A binder at this site had to cover a small nonpolar patch, where a helix lies beside a strand, while also accommodating the charged side chains, glutamines and backbone groups around it. The target was a nuclear transport factor 2 family protein from Actinomadura, and the binder was a nanobody (VHH). Every structure and binding effect described here was predicted by computer, and none was measured.

Target sequence: MTADNKSIVQRALAELLQTGSVDALEPLLSDDFLHHRPDSTSKTKAEWLAAVQSALTPLAGMQVEIEHLLADGDHVVMHSRRRLPDGGPETAVIDIWRIDGGLIAECWETIEPAAQAAANLTWWEPVR

Starting nanobody: EVQLVESGGGLVQAGGSLRLSCVASGITRLRGLLAWYRQPPGNERDWVATILADYTEYADSVKGRFTVSRDNAKNTLYLQMNSLEPEDTATYYCWDRNRNIWGQGTLVTVSS

A model of the two together, with the target as the first chain:
């Protein structure tokens, strides 16, 4: 099951990258899917798919490389590096996916832009 | 500038095997989603296989006969083609999705 769960997550990403559309992604998500951000906000399946679809235009040509892919039980952790073309911005992304019944049921996503990484090392200091 | 170069095509008898290779020019590393497509003579380019990290997927017409793989140390994408049939005759192209670039193609001809 762990290997199957990694395949489900990789398939979701591959379909999005290959097609540039959320159409192939939608059937891979459970009806009660939730997407969580570090600021304690969450999006439902419909809200998240709409956000991803809206992002596809500004993210046109985004390069994606998977650095690590790990699985334990029903959770998959994907560590990826994403970069916009032509010297554009780069970011590290950590996605934690929970699989239930062969569908993606939840995601916790952390995004750290490369341009902000050094400043983030002192996160405990007040922003001026 | 990045170029993809396919090799390994040729003439083969039905039932035979070929392995195609795709390499990137220079120091460019082939990472992310990579794919093989083929264009039969007089027809449109058809999807054959996709690889992303450990995930592979195949067109129904080649499943069980073809295997896509990647050797990161050699920076090379492969397509192992077994049990070749005349309908596999086509020019085969590799595709790097991240850069949206295609190779020049390598011709595979399968004779009965």

Numbering runs sequentially along each chain and follows no antibody scheme. In the starting model, CDR2 lay against the target's helix and nearby Ile66, CDR1 reached both the helix and the acidic Glu65 and Glu67, and CDR3 hydrogen-bonded to target backbone. Each candidate was made from the running best, initially this design, and compared with it.

The first candidate carried D54Q in CDR2, where Asp54 formed a salt bridge with the target's Lys6 and a backbone hydrogen bond to Gln10. It scored below the start. No reliable pose emerged, but glutamine is polar without being charged, so the missing attraction to Lys6 was the likely cost.

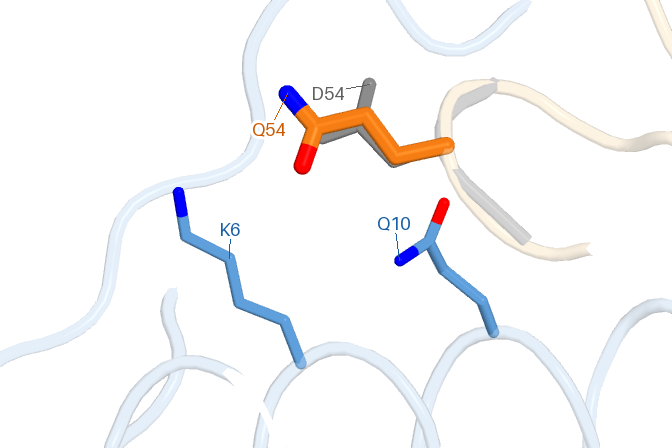
D54Q is shown near target Lys6 and Gln10, with the old side chain in gray, the new one in orange and target residues in blue. Only one of the repeated predictions is pictured each time, with dashes for its possible hydrogen bonds; the text counts only contacts that most of the models share.

D54L replaced the same aspartate, the partner of target Lys6 and Gln10, with leucine. The predicted loss was large, and the binding geometry was uncertain. Leucine can offer lysine neither a charge nor a side-chain hydrogen bond, which may be why it fared worse than glutamine.

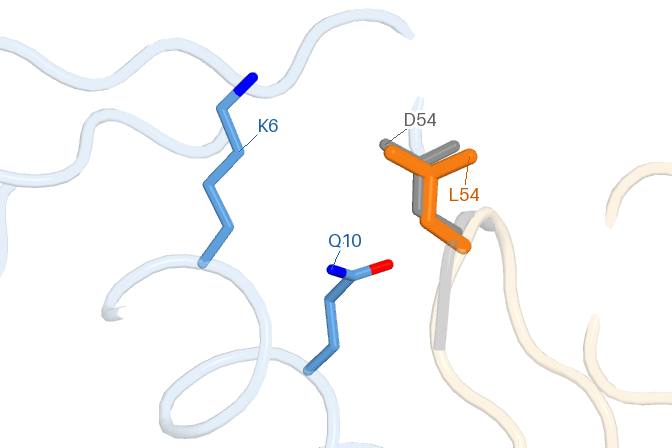
D54L is shown with target Lys6 and Gln10.

L52V changed the CDR2 leucine that rested against the target's nonpolar Leu13, Ala14 and Ile66. This candidate scored far below the start and could not be placed with confidence. Valine is also hydrophobic, but it is shorter and probably could not span the patch.

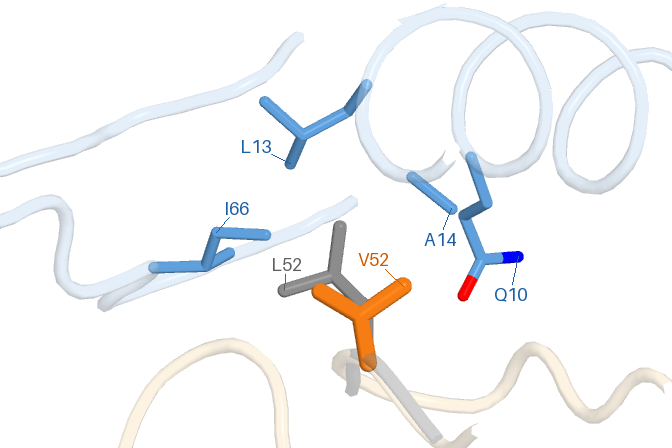
L52V appears beside target Gln10, Leu13, Ala14 and Ile66.

The next candidate combined L52T, at that same patch, with R99F in CDR3, where Arg99 only grazed target Gln63. It underperformed badly in silico, leaving no dependable pose. A short, polar threonine seemed ill suited to the patch, although the two changes could not be judged separately.

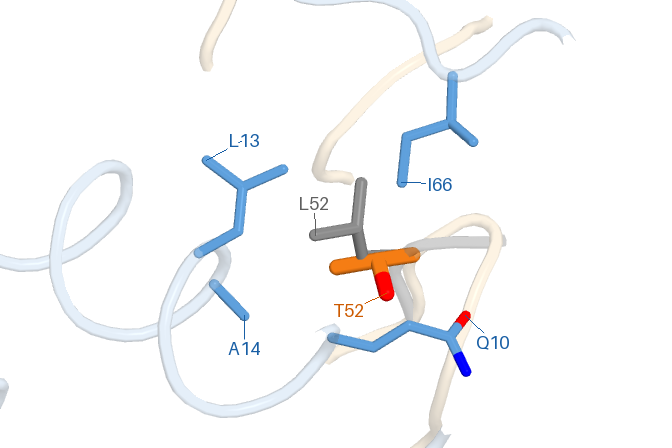
L52T is laid onto the earlier design's pose, beside target Gln10, Leu13, Ala14 and Ile66.

R97H altered the CDR3 arginine that lay against target Leu17 and hydrogen-bonded to the backbone of Leu17 and Met62. The result was a predicted loss. The new contacts were unresolved, but histidine probably lacked the reach that lets arginine donate hydrogen bonds to backbone carbonyls.

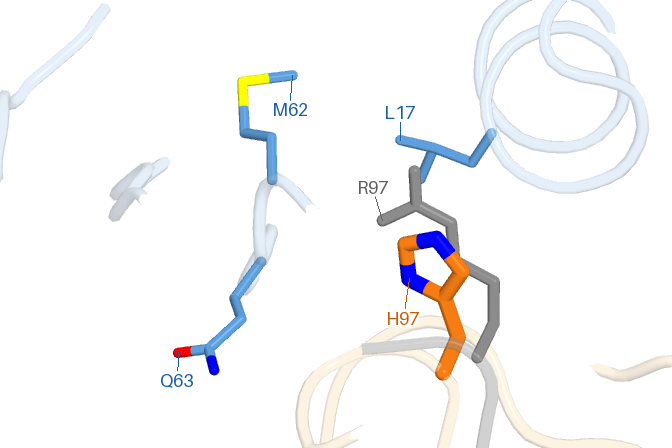
R97H is drawn with target Leu17, Met62 and Gln63.

D54E and R99H came together, changing the aspartate paired with target Lys6 and Gln10 and the arginine that brushed Gln63. The candidate scored above the start and became the running best, carrying both changes forward. Glu54 kept the salt bridge and backbone hydrogen bond, His99 still only brushed Gln63, and the binder's Arg31 lost its salt bridge to target Glu65. A longer acid may have met Lys6 more comfortably, but the contacts did not explain the gain, and neither change could be credited alone.

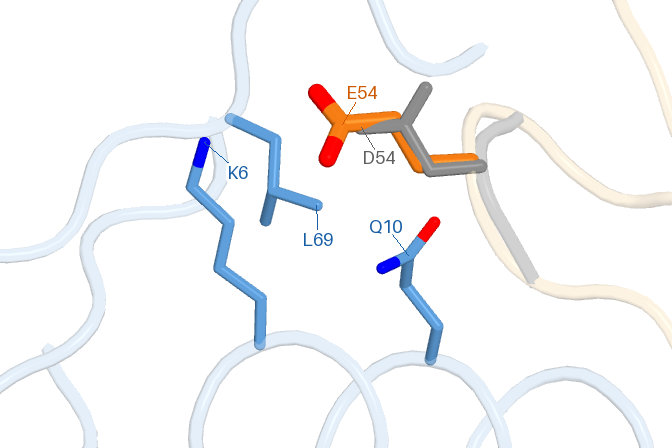
D54E is shown near target Lys6, Gln10 and Leu69.

R31Y was then paired with T50H. In CDR1, Arg31 lay against target Glu65 and formed a salt bridge with Glu67, while Thr50 in CDR2 touched and hydrogen-bonded to target Gln18. The pair brought a large predicted loss and no trustworthy pose. Removing a positive charge beside the acidic strand, crowding Gln18 with a ring, or both could have been responsible.

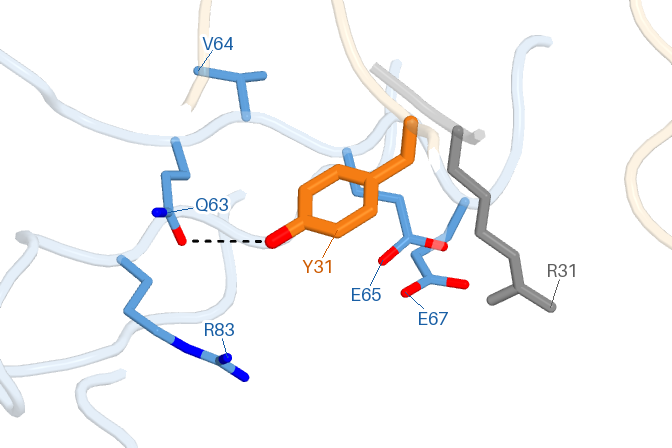
R31Y appears with target Gln63, Val64, Glu65, Glu67 and Arg83.

T28K put a lysine at a CDR1 position that had no lasting contact with the target. It scored about level with the running best and was not kept. Lys28 also stayed unengaged. The neighbouring binder residue Arg29 gained salt bridges to target Glu65 and Glu67, a reminder that extra modelled contacts need not improve the prediction.

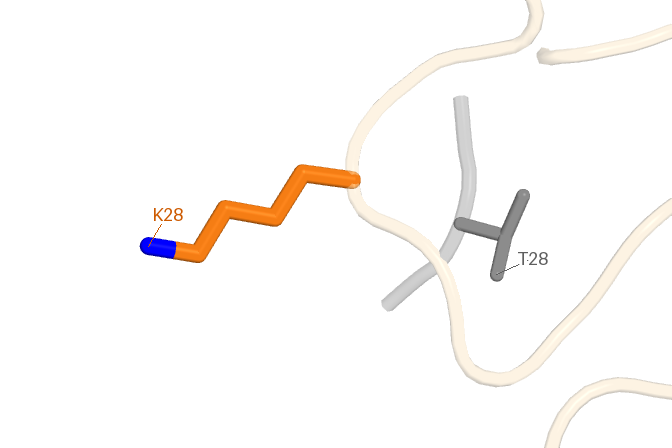
T28K is shown with no target residue close enough to draw.

E54H exchanged the glutamate that engaged target Lys6 and Gln10 for histidine. This candidate fell far below the running best in silico, with no settled pose. Histidine is mostly neutral, so the result agreed with those for glutamine and leucine in suggesting that Lys6 needed an acidic partner.

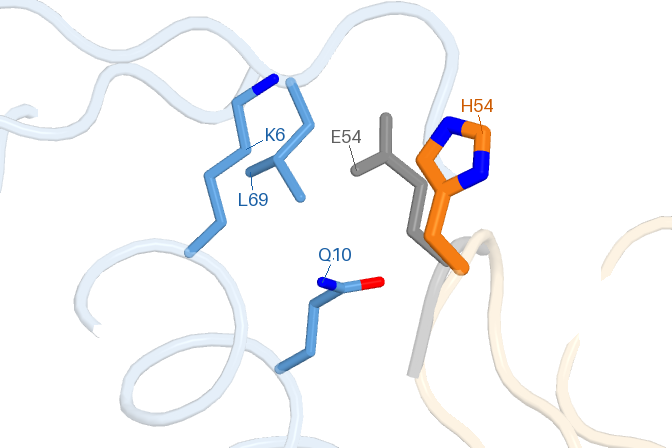
E54H is drawn beside target Lys6, Gln10 and Leu69.

L52V was tried again, now alongside Glu54 and His99, shortening the leucine that covered target Leu13, Ala14 and Ile66. It underperformed the running best in silico. This time the model showed Val52 keeping Ala14 but losing Leu13 and Ile66, which supported the idea that length was needed to bridge helix and strand.

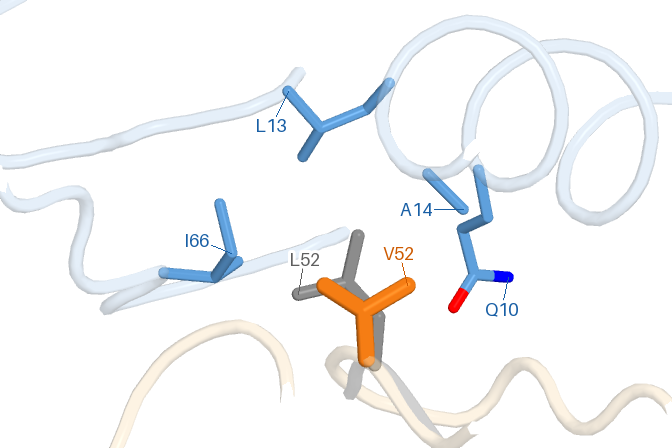
L52V is shown among target Gln10, Leu13, Ala14 and Ile66.

R97D reversed the charge of the arginine that bonded to the target backbone at Leu17 and Met62. A large predicted loss followed, and the complex could not be modelled reliably. Aspartate is short, and its carboxylate cannot donate hydrogen bonds, so it was probably an even poorer match for carbonyl oxygens than histidine.

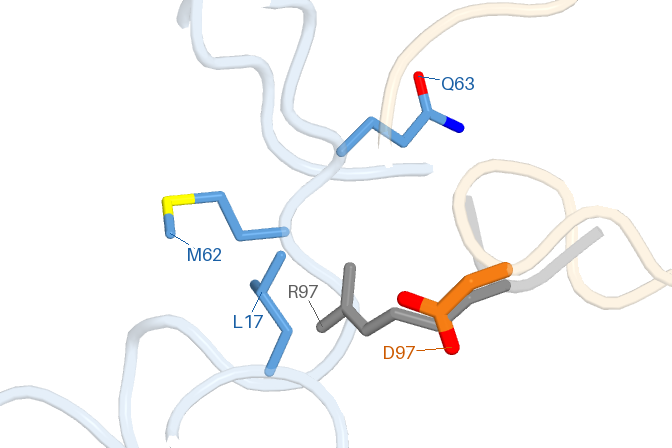
R97D appears near target Leu17, Met62 and Gln63.

L33Q placed an amide in CDR1 where Leu33, in the running best, sat against target Ala14 and Gln18. The candidate scored below that design. Gln33 made only glancing contact with target Ala14, Leu17, Gln18 and Val64, and the binder's Thr50 lost its hydrogen bond to Gln18. Leucine seemed to provide nonpolar packing that also steadied the polar contact next to it.

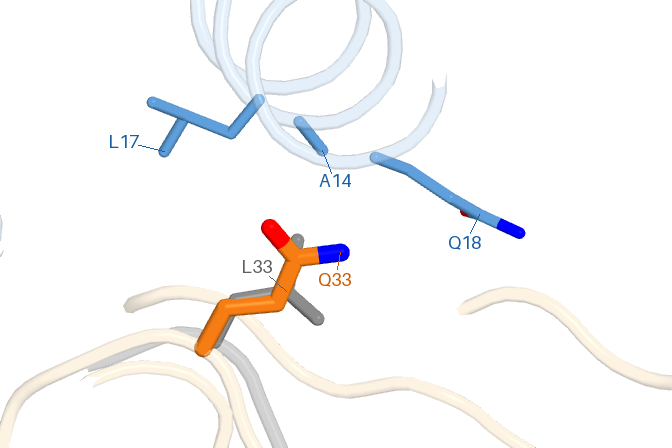
L33Q is drawn with target Ala14, Leu17 and Gln18.

R31I and L33V changed both the arginine facing target Glu65 and Glu67 and the leucine on Ala14 and Gln18. Together they underperformed by a wide margin in silico. With no credible pose, lost charge pairing and reduced packing remained equally plausible causes.

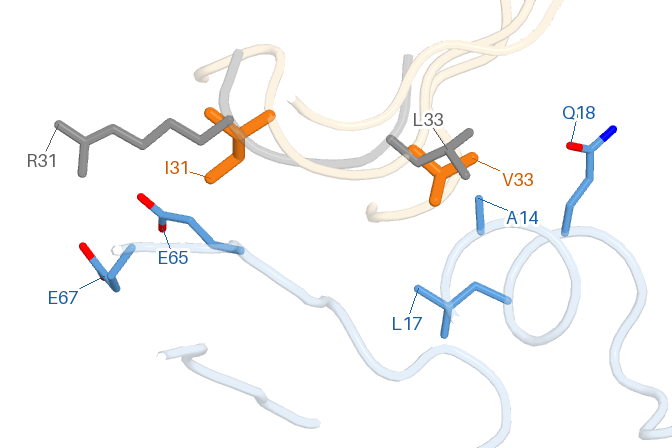
L33V and R31I are shown with target Ala14, Leu17, Gln18, Glu65 and Glu67.

Another candidate joined R31K with R97N, replacing the arginine beside the target's Glu65 and Glu67 and the one at its Leu17 and Met62 backbone. It scored far below the running best, and its placement was uncertain. Lysine preserved the charge at binder position 31, whereas asparagine gave up both charge and reach at 97. That made R97N the likelier culprit, though neither change was tested alone.

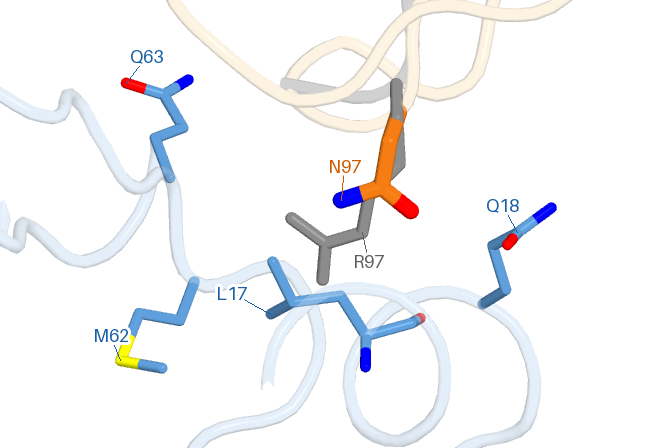
R97N appears beside target Leu17, Gln18, Met62 and Gln63.

L52Y and R97W substituted aromatic rings for the leucine on the target's nonpolar patch and the arginine at target Leu17 and Met62. The predicted loss was large, with no clear binding mode. Tyrosine may have been too bulky for the patch, and tryptophan could hardly have copied arginine's hydrogen bonding, but their shares of the loss were unknown.

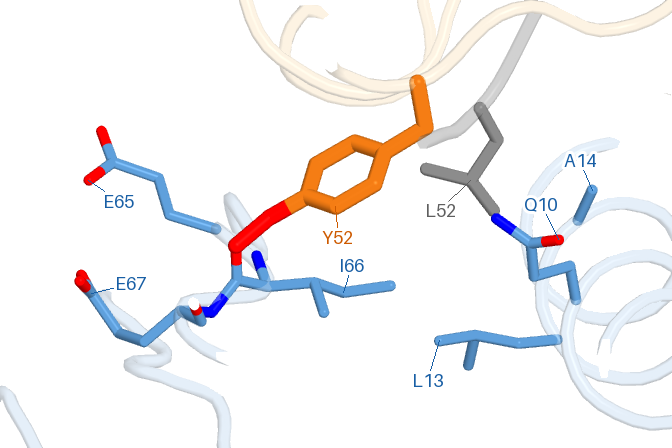
L52Y is drawn among target Gln10, Leu13, Ala14, Glu65, Ile66 and Glu67.

E57A trimmed a CDR2 glutamate that had no persistent target contact in the running best, although it had been near target Glu15 in the starting model. This candidate outperformed the running best in silico and took its place. Ala57 made no lasting contact either, but the binder's framework residue Tyr37 gained a hydrogen bond to target Gln18. Relief of like-charge repulsion may have let the nanobody settle more favorably against the helix.

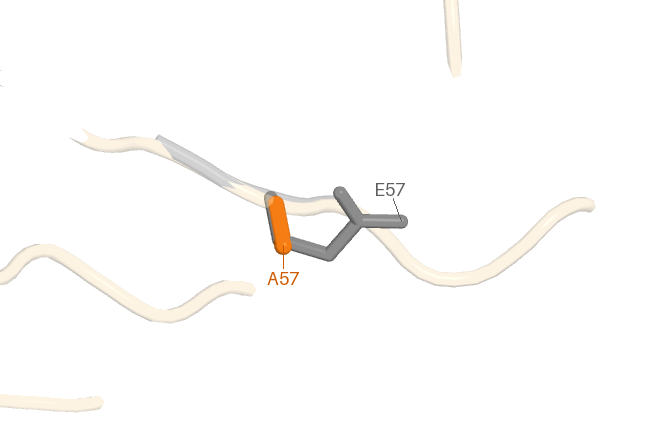
E57A is shown with no target residue near enough to include.

L52W was combined with N98F. Leu52 covered target Leu13, Ala14 and Ile66, while Asn98 in CDR3 leaned on target Gln63 and hydrogen-bonded to the Val64 backbone. The candidate scored far below the running best and gave no reliable pose. Tryptophan may have overfilled the patch, and phenylalanine lacks asparagine's hydrogen-bonding amide, so either could have contributed.

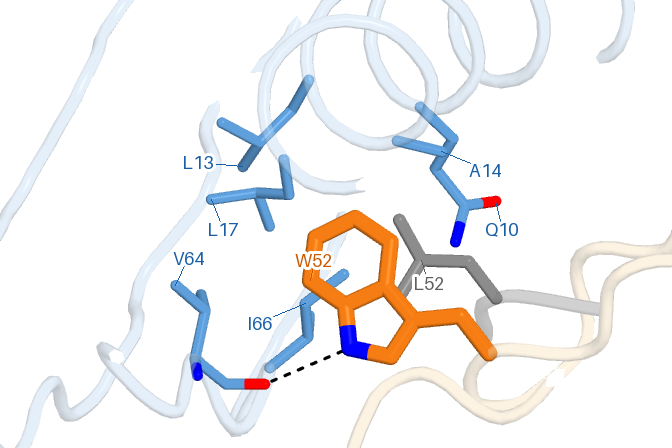
L52W appears with target Gln10, Leu13, Ala14, Leu17, Val64 and Ile66.

L30F enlarged a CDR1 residue that did not consistently touch the target. It produced a predicted gain and was carried into the running best. Phe30 likewise had no regular target contact, while the binder's Arg29 now lay against target Glu65. The ring may have helped to shape the loop, but the contacts offered no direct explanation.

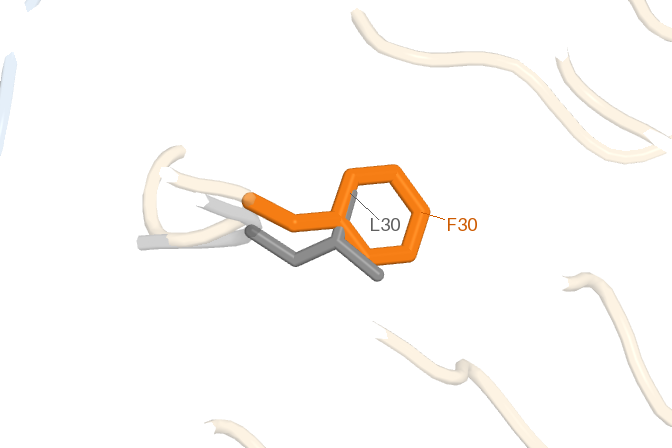
L30F is shown without target residues, as none lies close enough.

G32W added a large side chain in CDR1 where glycine had only skimmed target Val64. It underperformed in silico and was not kept. Trp32 did rest against target Glu65, so the new contact alone did not account for the loss. The loop may have depended on glycine's small size or backbone freedom.

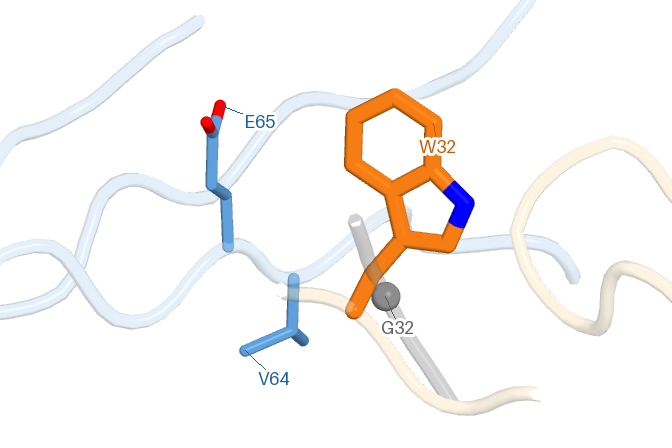
G32W is drawn near target Val64 and Glu65.

The best design overall carried L30F, D54E, E57A and R99H. It scored far above the start, and its interface was predicted with moderate confidence.

Final nanobody: EVQLVESGGGLVQAGGSLRLSCVASGITRFRGLLAWYRQPPGNERDWVATILAEYTAYADSVKGRFTVSRDNAKNTLYLQMNSLEPEDTATYYCWDRNHNIWGQGTLVTVSS

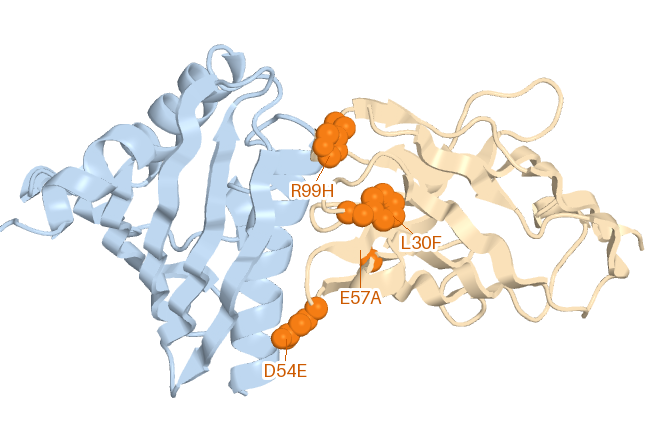
The final complex is shown with the target in pale blue, the binder in pale orange and the side chains that differ from the start as orange spheres.

Taken together, the predictions favored an acid at binder position 54 for the target's Lys6, leucine at 52 across target Leu13, Ala14 and Ile66, and arginine at 97 for the target backbone at Leu17 and Met62. They also favored nonpolar Leu33 against target Ala14 and Gln18, with the binder's Thr50 and Tyr37 hydrogen-bonding to that glutamine. The binder's Tyr55 on the helix, Asn98 on the strand backbone, and Arg29 and Arg31 at the acidic edge contributed further contacts, though none was changed on its own. In the final model it was Arg29 that formed the salt bridges to target Glu65 and Glu67.

Away from direct contact, the predictions preferred alanine to glutamate at binder position 57 and phenylalanine to leucine at 30. They argued against removing the charge at 54, shortening Leu52, replacing Arg97, making position 33 polar or putting tryptophan at 32. Aromatic rings at 52 also fared poorly, though only in combination with other changes. The favored binder kept the chemistry of its central contacts and was adjusted around them.